# Mutating a minibinder against a DUF523 domain-containing protein

The target is a DUF523 domain-containing protein from unclassified Candidatus Bathyarchaeota.

Target sequence: MIQDKRSRKIVVVAHCILNQNSRVLGIAYYPGMIKEIVDVLRKCEVGVVQMPCPELTYAGLLRGIQTKEQYDTPAFRRYCRQIASGIADQVQEYSRNGFKVLAVLGVDGSPTCGVDETSPGILIEELQSKLKERKVAVPMKGVRHKYASQDAAWLEKILA

Starting binder: QTKITEAQLARINRQMYKDGIKFMKRLMKKYPDPADIDKVEDEIDKYLKKTAKEMRRLKKLVQ

Nothing here is measured in a lab: every structure and every outcome comes from computer prediction.

## Round 1

Introduced into the binder's second helix, Ala52 to Val leaves predicted affinity about the same. Both side chains rest against the target's Thr67, so the site seems to have room for a little more bulk without rewarding it. The starting design stays.

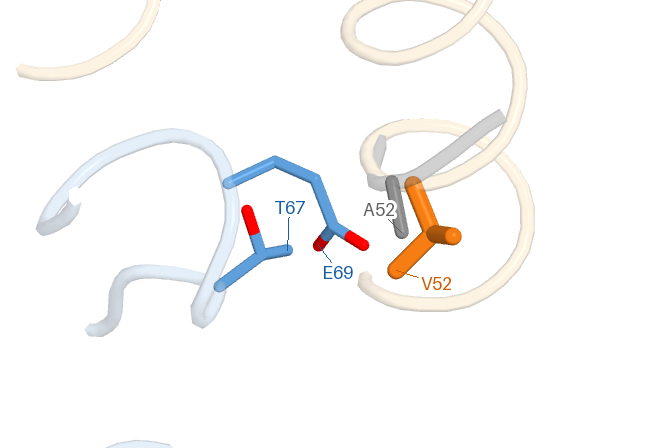
Ala52 to Val, with the old side chain in gray, the new one in orange and target residues Thr67 and Glu69 in blue. Throughout, dashed lines are the polar contacts of just the one model drawn; some don't hold up in repeat predictions, and the text doesn't count them.

## Round 2

Together, Ile37 to Met, Asp42 to Glu and Lys59 to Met probably loosen binding in the model, and are dropped. Met37 keeps the contacts with target Ile27 and Tyr29 and adds Gly26, while neither residue at binder position 42 steadily touches the target. Lys59 hydrogen-bonds to the backbone of target Glu69 and Asp72, whereas methionine only leans on Glu69. Losing the lysine's amino group is a plausible cause, though it is not tested alone.

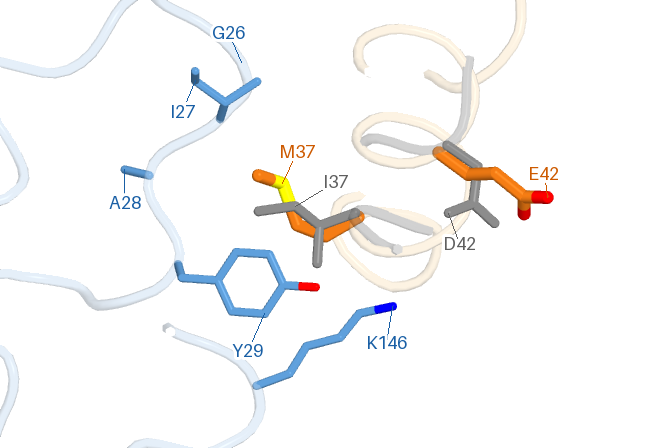
Ile37 to Met and Asp42 to Glu, with target Gly26 to Tyr29 and Lys146.

## Round 3

Taken as a pair, Met16 to Gln and Asp38 to Phe are predicted to disfavor binding strongly, and are discarded. Binder position 16 only grazes target Gln70 either way. Phe38 trades the aspartate's hydrogen bond to target Tyr29 for packing against Tyr29, His145 and Lys146. Elsewhere, the binder's Met28 loses target Gly26 and its Met55 loses Gln70, suggesting that one or both mutations disturb the wider fit.

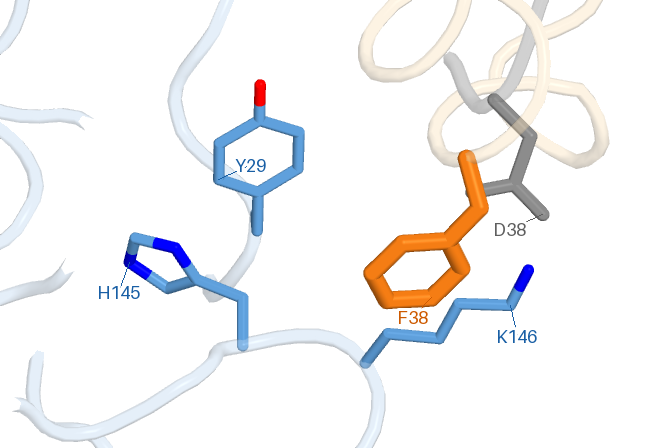
Asp38 to Phe, with target Tyr29, His145 and Lys146.

## Round 4

Placed in the second helix, Leu48 to Ile conserves predicted affinity. Either isomer covers the target's Ile65 and Thr67, as suits a greasy side chain on a largely nonpolar patch. The binder's Phe23 and Tyr47 slip away from Ile65 at no apparent net cost. Leu48 stays.

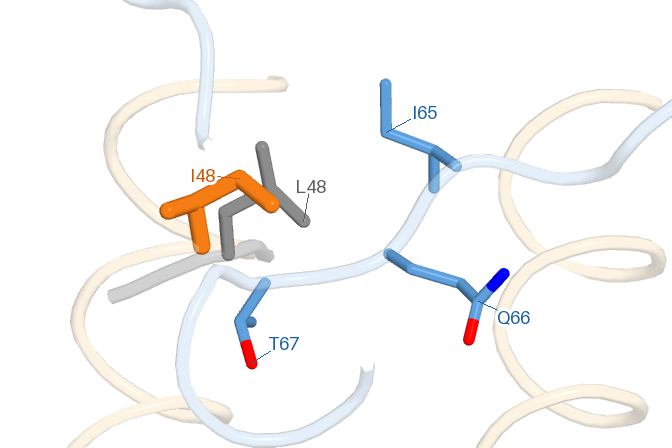
Leu48 to Ile, with target Ile65, Gln66 and Thr67.

## Round 5

With Asn13 to Ser, Ile21 to Arg and Met55 to Glu, modelled binding is probably far looser than in the best design so far. Asn13, in the first helix, hydrogen-bonds to both backbone and side chain of target Gln70, but the shorter serine makes no steady contact. Glu55 also lets go of Gln70 and puts a negative charge beside target Glu69. Arg21 gains a hydrogen bond to the backbone of target Leu62, which presumably cannot offset these losses. None is kept.

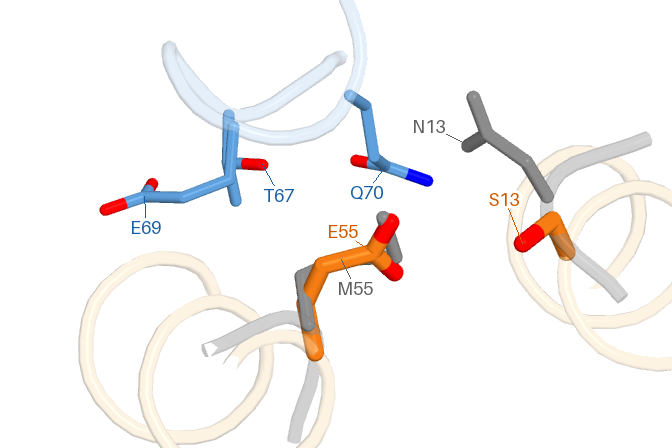
Met55 to Glu and Asn13 to Ser, with target Thr67, Glu69 and Gln70.

## Round 6

Taken together, Tyr17 to Glu and Met28 to Leu appear to favor binding in the prediction, giving a new best design so far. Both lie in the first helix. Like the tyrosine, Glu17 hydrogen-bonds to the backbone of target Gly64 and lies against Gly64 and Gln66, while Leu28 inherits the contact with target Gly26.

The binder's Ile21 settles onto Gly64, but its Phe23 leaves target Ile65 and its Asp38 loses the bond to Tyr29. These shifts do not clearly explain the gain.

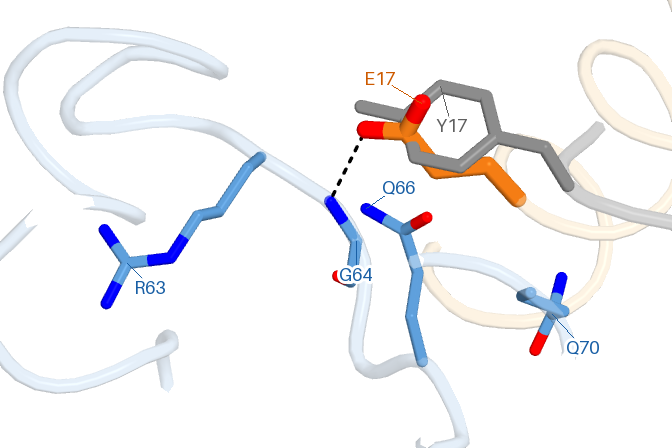
Tyr17 to Glu, with target Arg63, Gly64, Gln66 and Gln70.

## Round 7

Introduced into the first helix, Gly20 to Ser improves predicted affinity and is carried forward. Glycine hardly reaches the target's Ile65, whereas serine sits against it and hydrogen-bonds to its backbone. The likely explanation is that a small hydroxyl-bearing side chain fills a gap and gives the target's loop a polar partner. The binder's Thr51 also picks up contact with target Gln70.

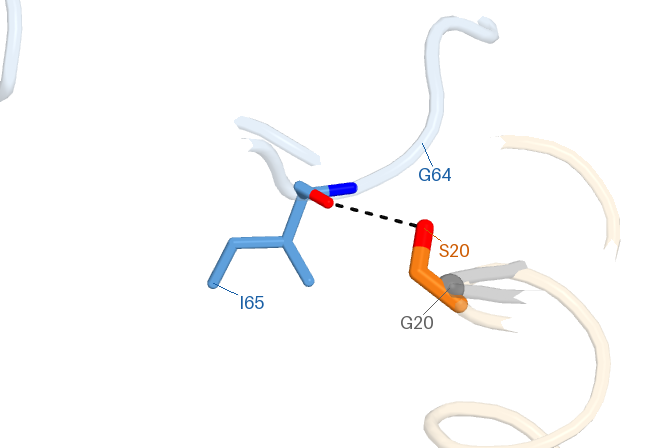
Gly20 to Ser, with target Gly64 and Ile65.

## Round 8

Combining Glu17 to Asn, Thr51 to Leu and Arg56 to Lys probably leaves modelled binding much looser, so the set is dropped. In the best design so far, Glu17 hydrogen-bonds to target Gln66 as well as the Gly64 backbone. The shorter Asn17 gives up both and bonds to Gln70 instead, while the binder's Ser20 and Ile21 lose their hold on target Ile65 and Gly64.

Leu51 only brushes target Thr67 and Gln70, where threonine fits snugly, and Lys56 preserves the salt bridge to Glu69. The damage therefore seems to come from binder position 17, 51 or both.

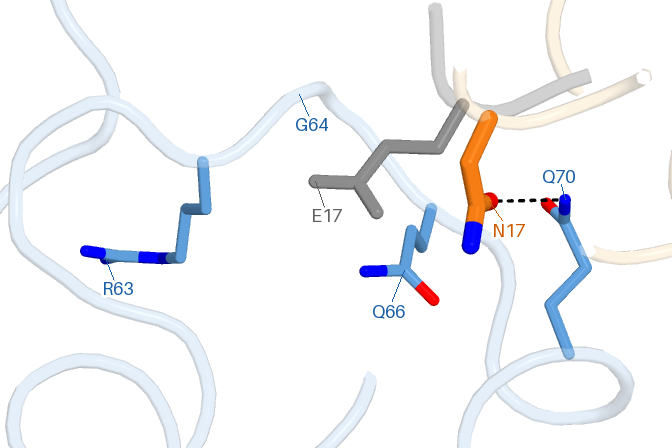
Glu17 to Asn, with target Arg63, Gly64, Gln66 and Gln70.

## Round 9

As a group, Asn13 to Thr, Ile21 to Ser and Asp38 to Glu are predicted to disfavor binding heavily, and are rejected. Thr13 loses target Gln70, Ser21 scarcely reaches Gly64, and Glu38 touches Lys146 without the salt bridge that aspartate makes in the best design so far. The binder's Glu17 also loses its bonds to Gly64 and Gln66. The first helix appears to be losing its anchors, though no single mutation can be blamed.

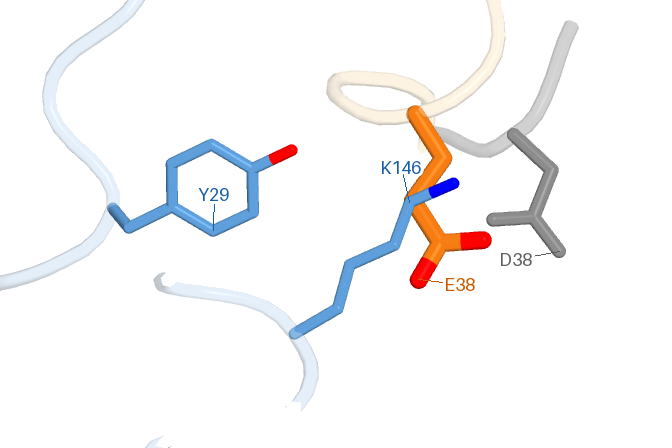
Asp38 to Glu, with target Tyr29 and Lys146.

## Round 10

Introduced together, Asp33 to Gly, Ile37 to Val and Val40 to Tyr improve predicted affinity, and all are carried forward. Binder position 33, in the loop between the helices, has no steady target contact before or after. Val37 keeps target Tyr29 and adds Ile27.

Val40 has no lasting contact, but the longer tyrosine lies against target Gly26 and hydrogen-bonds to its backbone. Glycine leaves its backbone accessible, so this is an appealing explanation, although the mutation is not isolated. The gain comes even as the binder's Asp38 loses its salt bridge to Lys146.

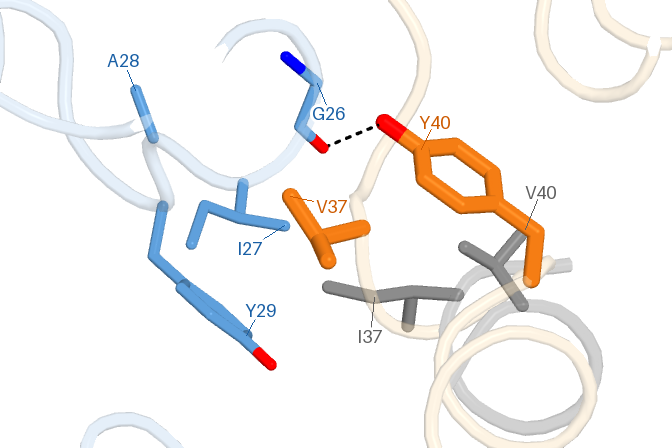
Ile37 to Val and Val40 to Tyr, with target Gly26 to Tyr29.

## Round 11

With Asn13 to Gln, Val37 to Phe and Glu41 to Phe, binding is expected to be far looser, and the set is discarded. Gln13 still touches target Gln70 but forms no hydrogen bonds, suggesting that the amide's reach matters. Phe37 keeps target Tyr29 and loses Ile27. Phe41 covers both, but sacrifices the glutamate's hydrogen bond to Tyr29 and salt bridge to Lys146. Nonpolar contact seems a poor substitute for these polar links.

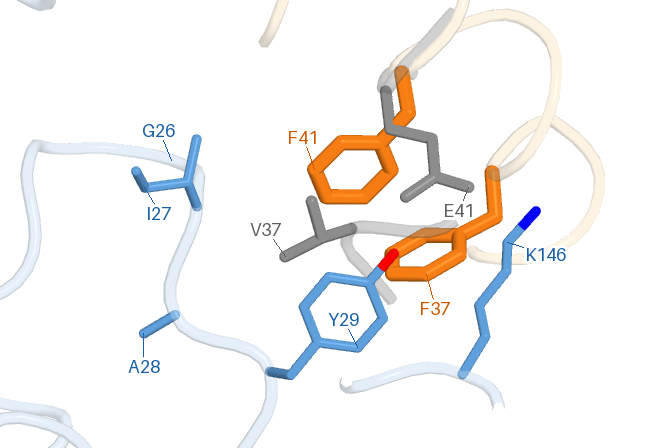
Glu41 to Phe and Val37 to Phe, with target Gly26 to Tyr29 and Lys146.

## Round 12

Taken together, Ser20 to Gly, Thr51 to Asn and Arg56 to Lys appear binding-neutral in the model, so the best design so far stands. Gly20 gives up the bond to target Ile65, Asn51 only skims Thr67 and Gln70, and Lys56 maintains the salt bridge to Glu69. The binder's Asn13 and Glu17 lose their bonds to the Gln70 and Gln66 side chains but keep those to the target's backbone.

The contacts do not explain why this costs so little, given round 7. Serine's benefit may depend on the rest of the design.

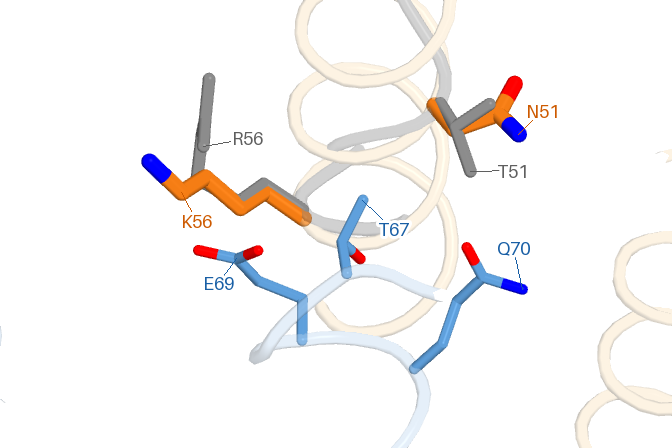
Thr51 to Asn and Arg56 to Lys, with target Thr67, Glu69 and Gln70.

## Round 13

Introduced into the second helix, Met55 to Asn compromises predicted affinity and is dropped. Asparagine still touches the target's Glu69 and Gln70, but the binder's Asn13 loses its hydrogen bonds to Gln70, and its Val37 leaves Ile27. Methionine's long nonpolar side chain may hold Gln70 where Asn13 can reach it. That reading also fits round 5, where glutamate at this position loses Gln70.

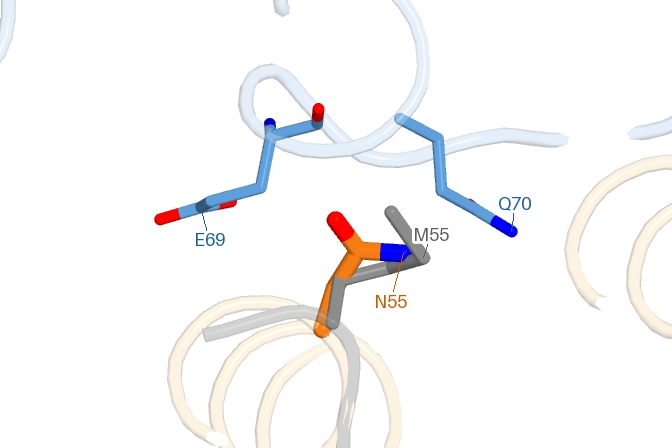
Met55 to Asn, with target Glu69 and Gln70.

## Round 14

The pair Leu28 to Met and Val37 to Glu is probably indistinguishable from the best design so far in modelled binding, and is not adopted. Met28 meets target Leu25 and Gly26 as leucine does, which hints that Glu17 accounts for the gain in round 6. Glu37 abandons target Ile27 and only grazes Tyr29 and His145. New links may compensate, including binder Asp38 to target Lys146 and binder Glu41 to target His145.

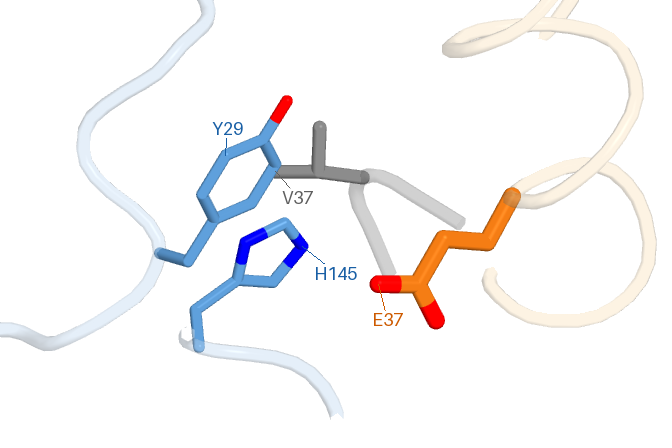
Val37 to Glu, with the old binder laid onto the new pose beside target Tyr29 and His145.

## Round 15

In combination, Glu17 to Lys, Ile44 to Phe and Ala52 to Asn are predicted to disfavor binding sharply, and none is kept. Phe44 presses on target Ile27 and Ile65, which isoleucine hardly reaches, and Asn52 adds hydrogen bonds to Thr67 and the Glu69 backbone.

Lys17, however, retains only a contact with target Gln66. The binder's Asn13 and Ser20 also lose their bonds to the backbone of Gln70 and Ile65. Either the charge reversal or the added bulk could be unseating the first helix.

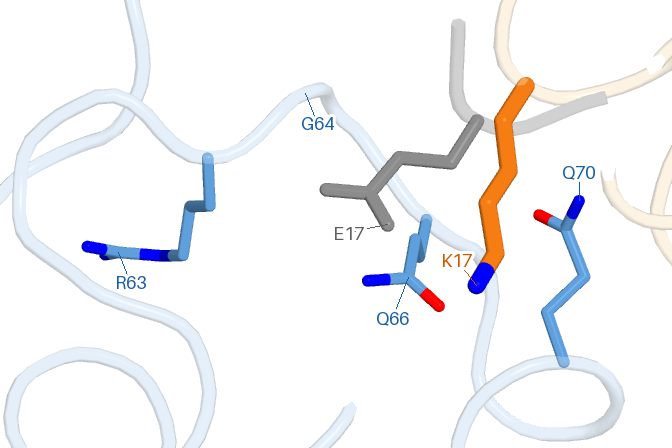
Glu17 to Lys, with target Arg63, Gly64, Gln66 and Gln70.

## Round 16

Introduced alone, Asp38 to Tyr conserves predicted affinity, so aspartate stays. Aspartate simply rests against target Lys146, while tyrosine also meets Tyr29 and hydrogen-bonds to the backbone of His145 and Lys146. These extra contacts bring no evident gain. Since a ring fits here, bulk at binder position 38 is unlikely to be the whole explanation for round 3.

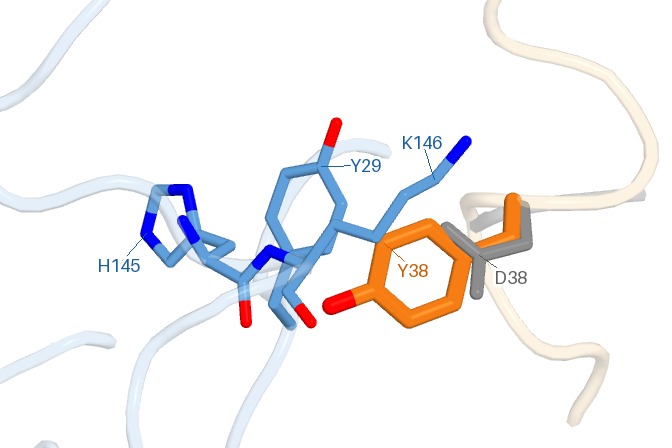
Asp38 to Tyr, with target Tyr29, His145 and Lys146.

## The final design and what the target wants

The best design overall comes from round 10 and carries Tyr17 to Glu, Gly20 to Ser, Met28 to Leu, Asp33 to Gly, Ile37 to Val and Val40 to Tyr. It is predicted to bind far better than the start, with a confidently modelled interface.

Final binder: QTKITEAQLARINRQMEKDSIKFMKRLLKKYPGPADVDKYEDEIDKYLKKTAKEMRRLKKLVQ

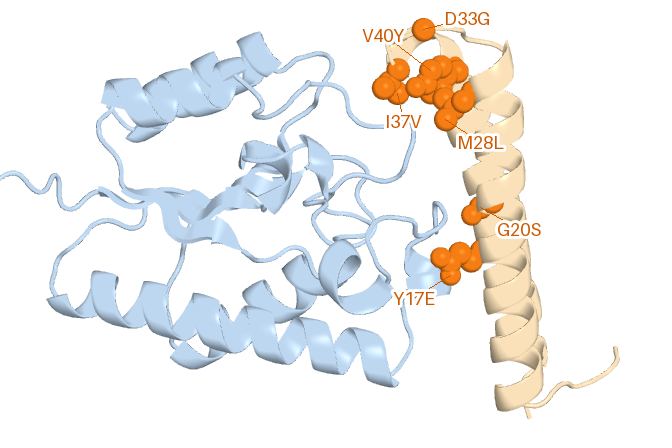
The final complex, with the target in pale blue, the binder in pale orange and side chains that differ from the start as orange spheres.

The predictions favor polar side chains of the right length along the target's stretch from Gly64 to Gln70. The clearest is the binder's Asn13, since every variant that loses its bond to the Gln70 backbone fares worse. Glu17 suits target Gly64 and Gln66, and Ser20 suits Ile65, though less indispensably.

On the binder's second helix, the predictions favor methionine at 55 beside target Gln70, leucine or isoleucine at 48 over Ile65 and Thr67, and alanine or valine at 52. Near target Glu69, arginine or lysine serves at 56, and lysine seems worth keeping at 59. At the other end of the interface, the favored design places Tyr40 on target Gly26 and Glu41 between target Tyr29 and Lys146, while binder positions 28, 37 and 38 tolerate some variety.

The predictions argue against shortening Met55 to asparagine and, on evidence from combined mutations only, against replacing Asn13, Glu17, Ile21 or Glu41. Above all, they discourage adding contacts elsewhere at the expense of the first helix's hydrogen bonds to the target's backbone.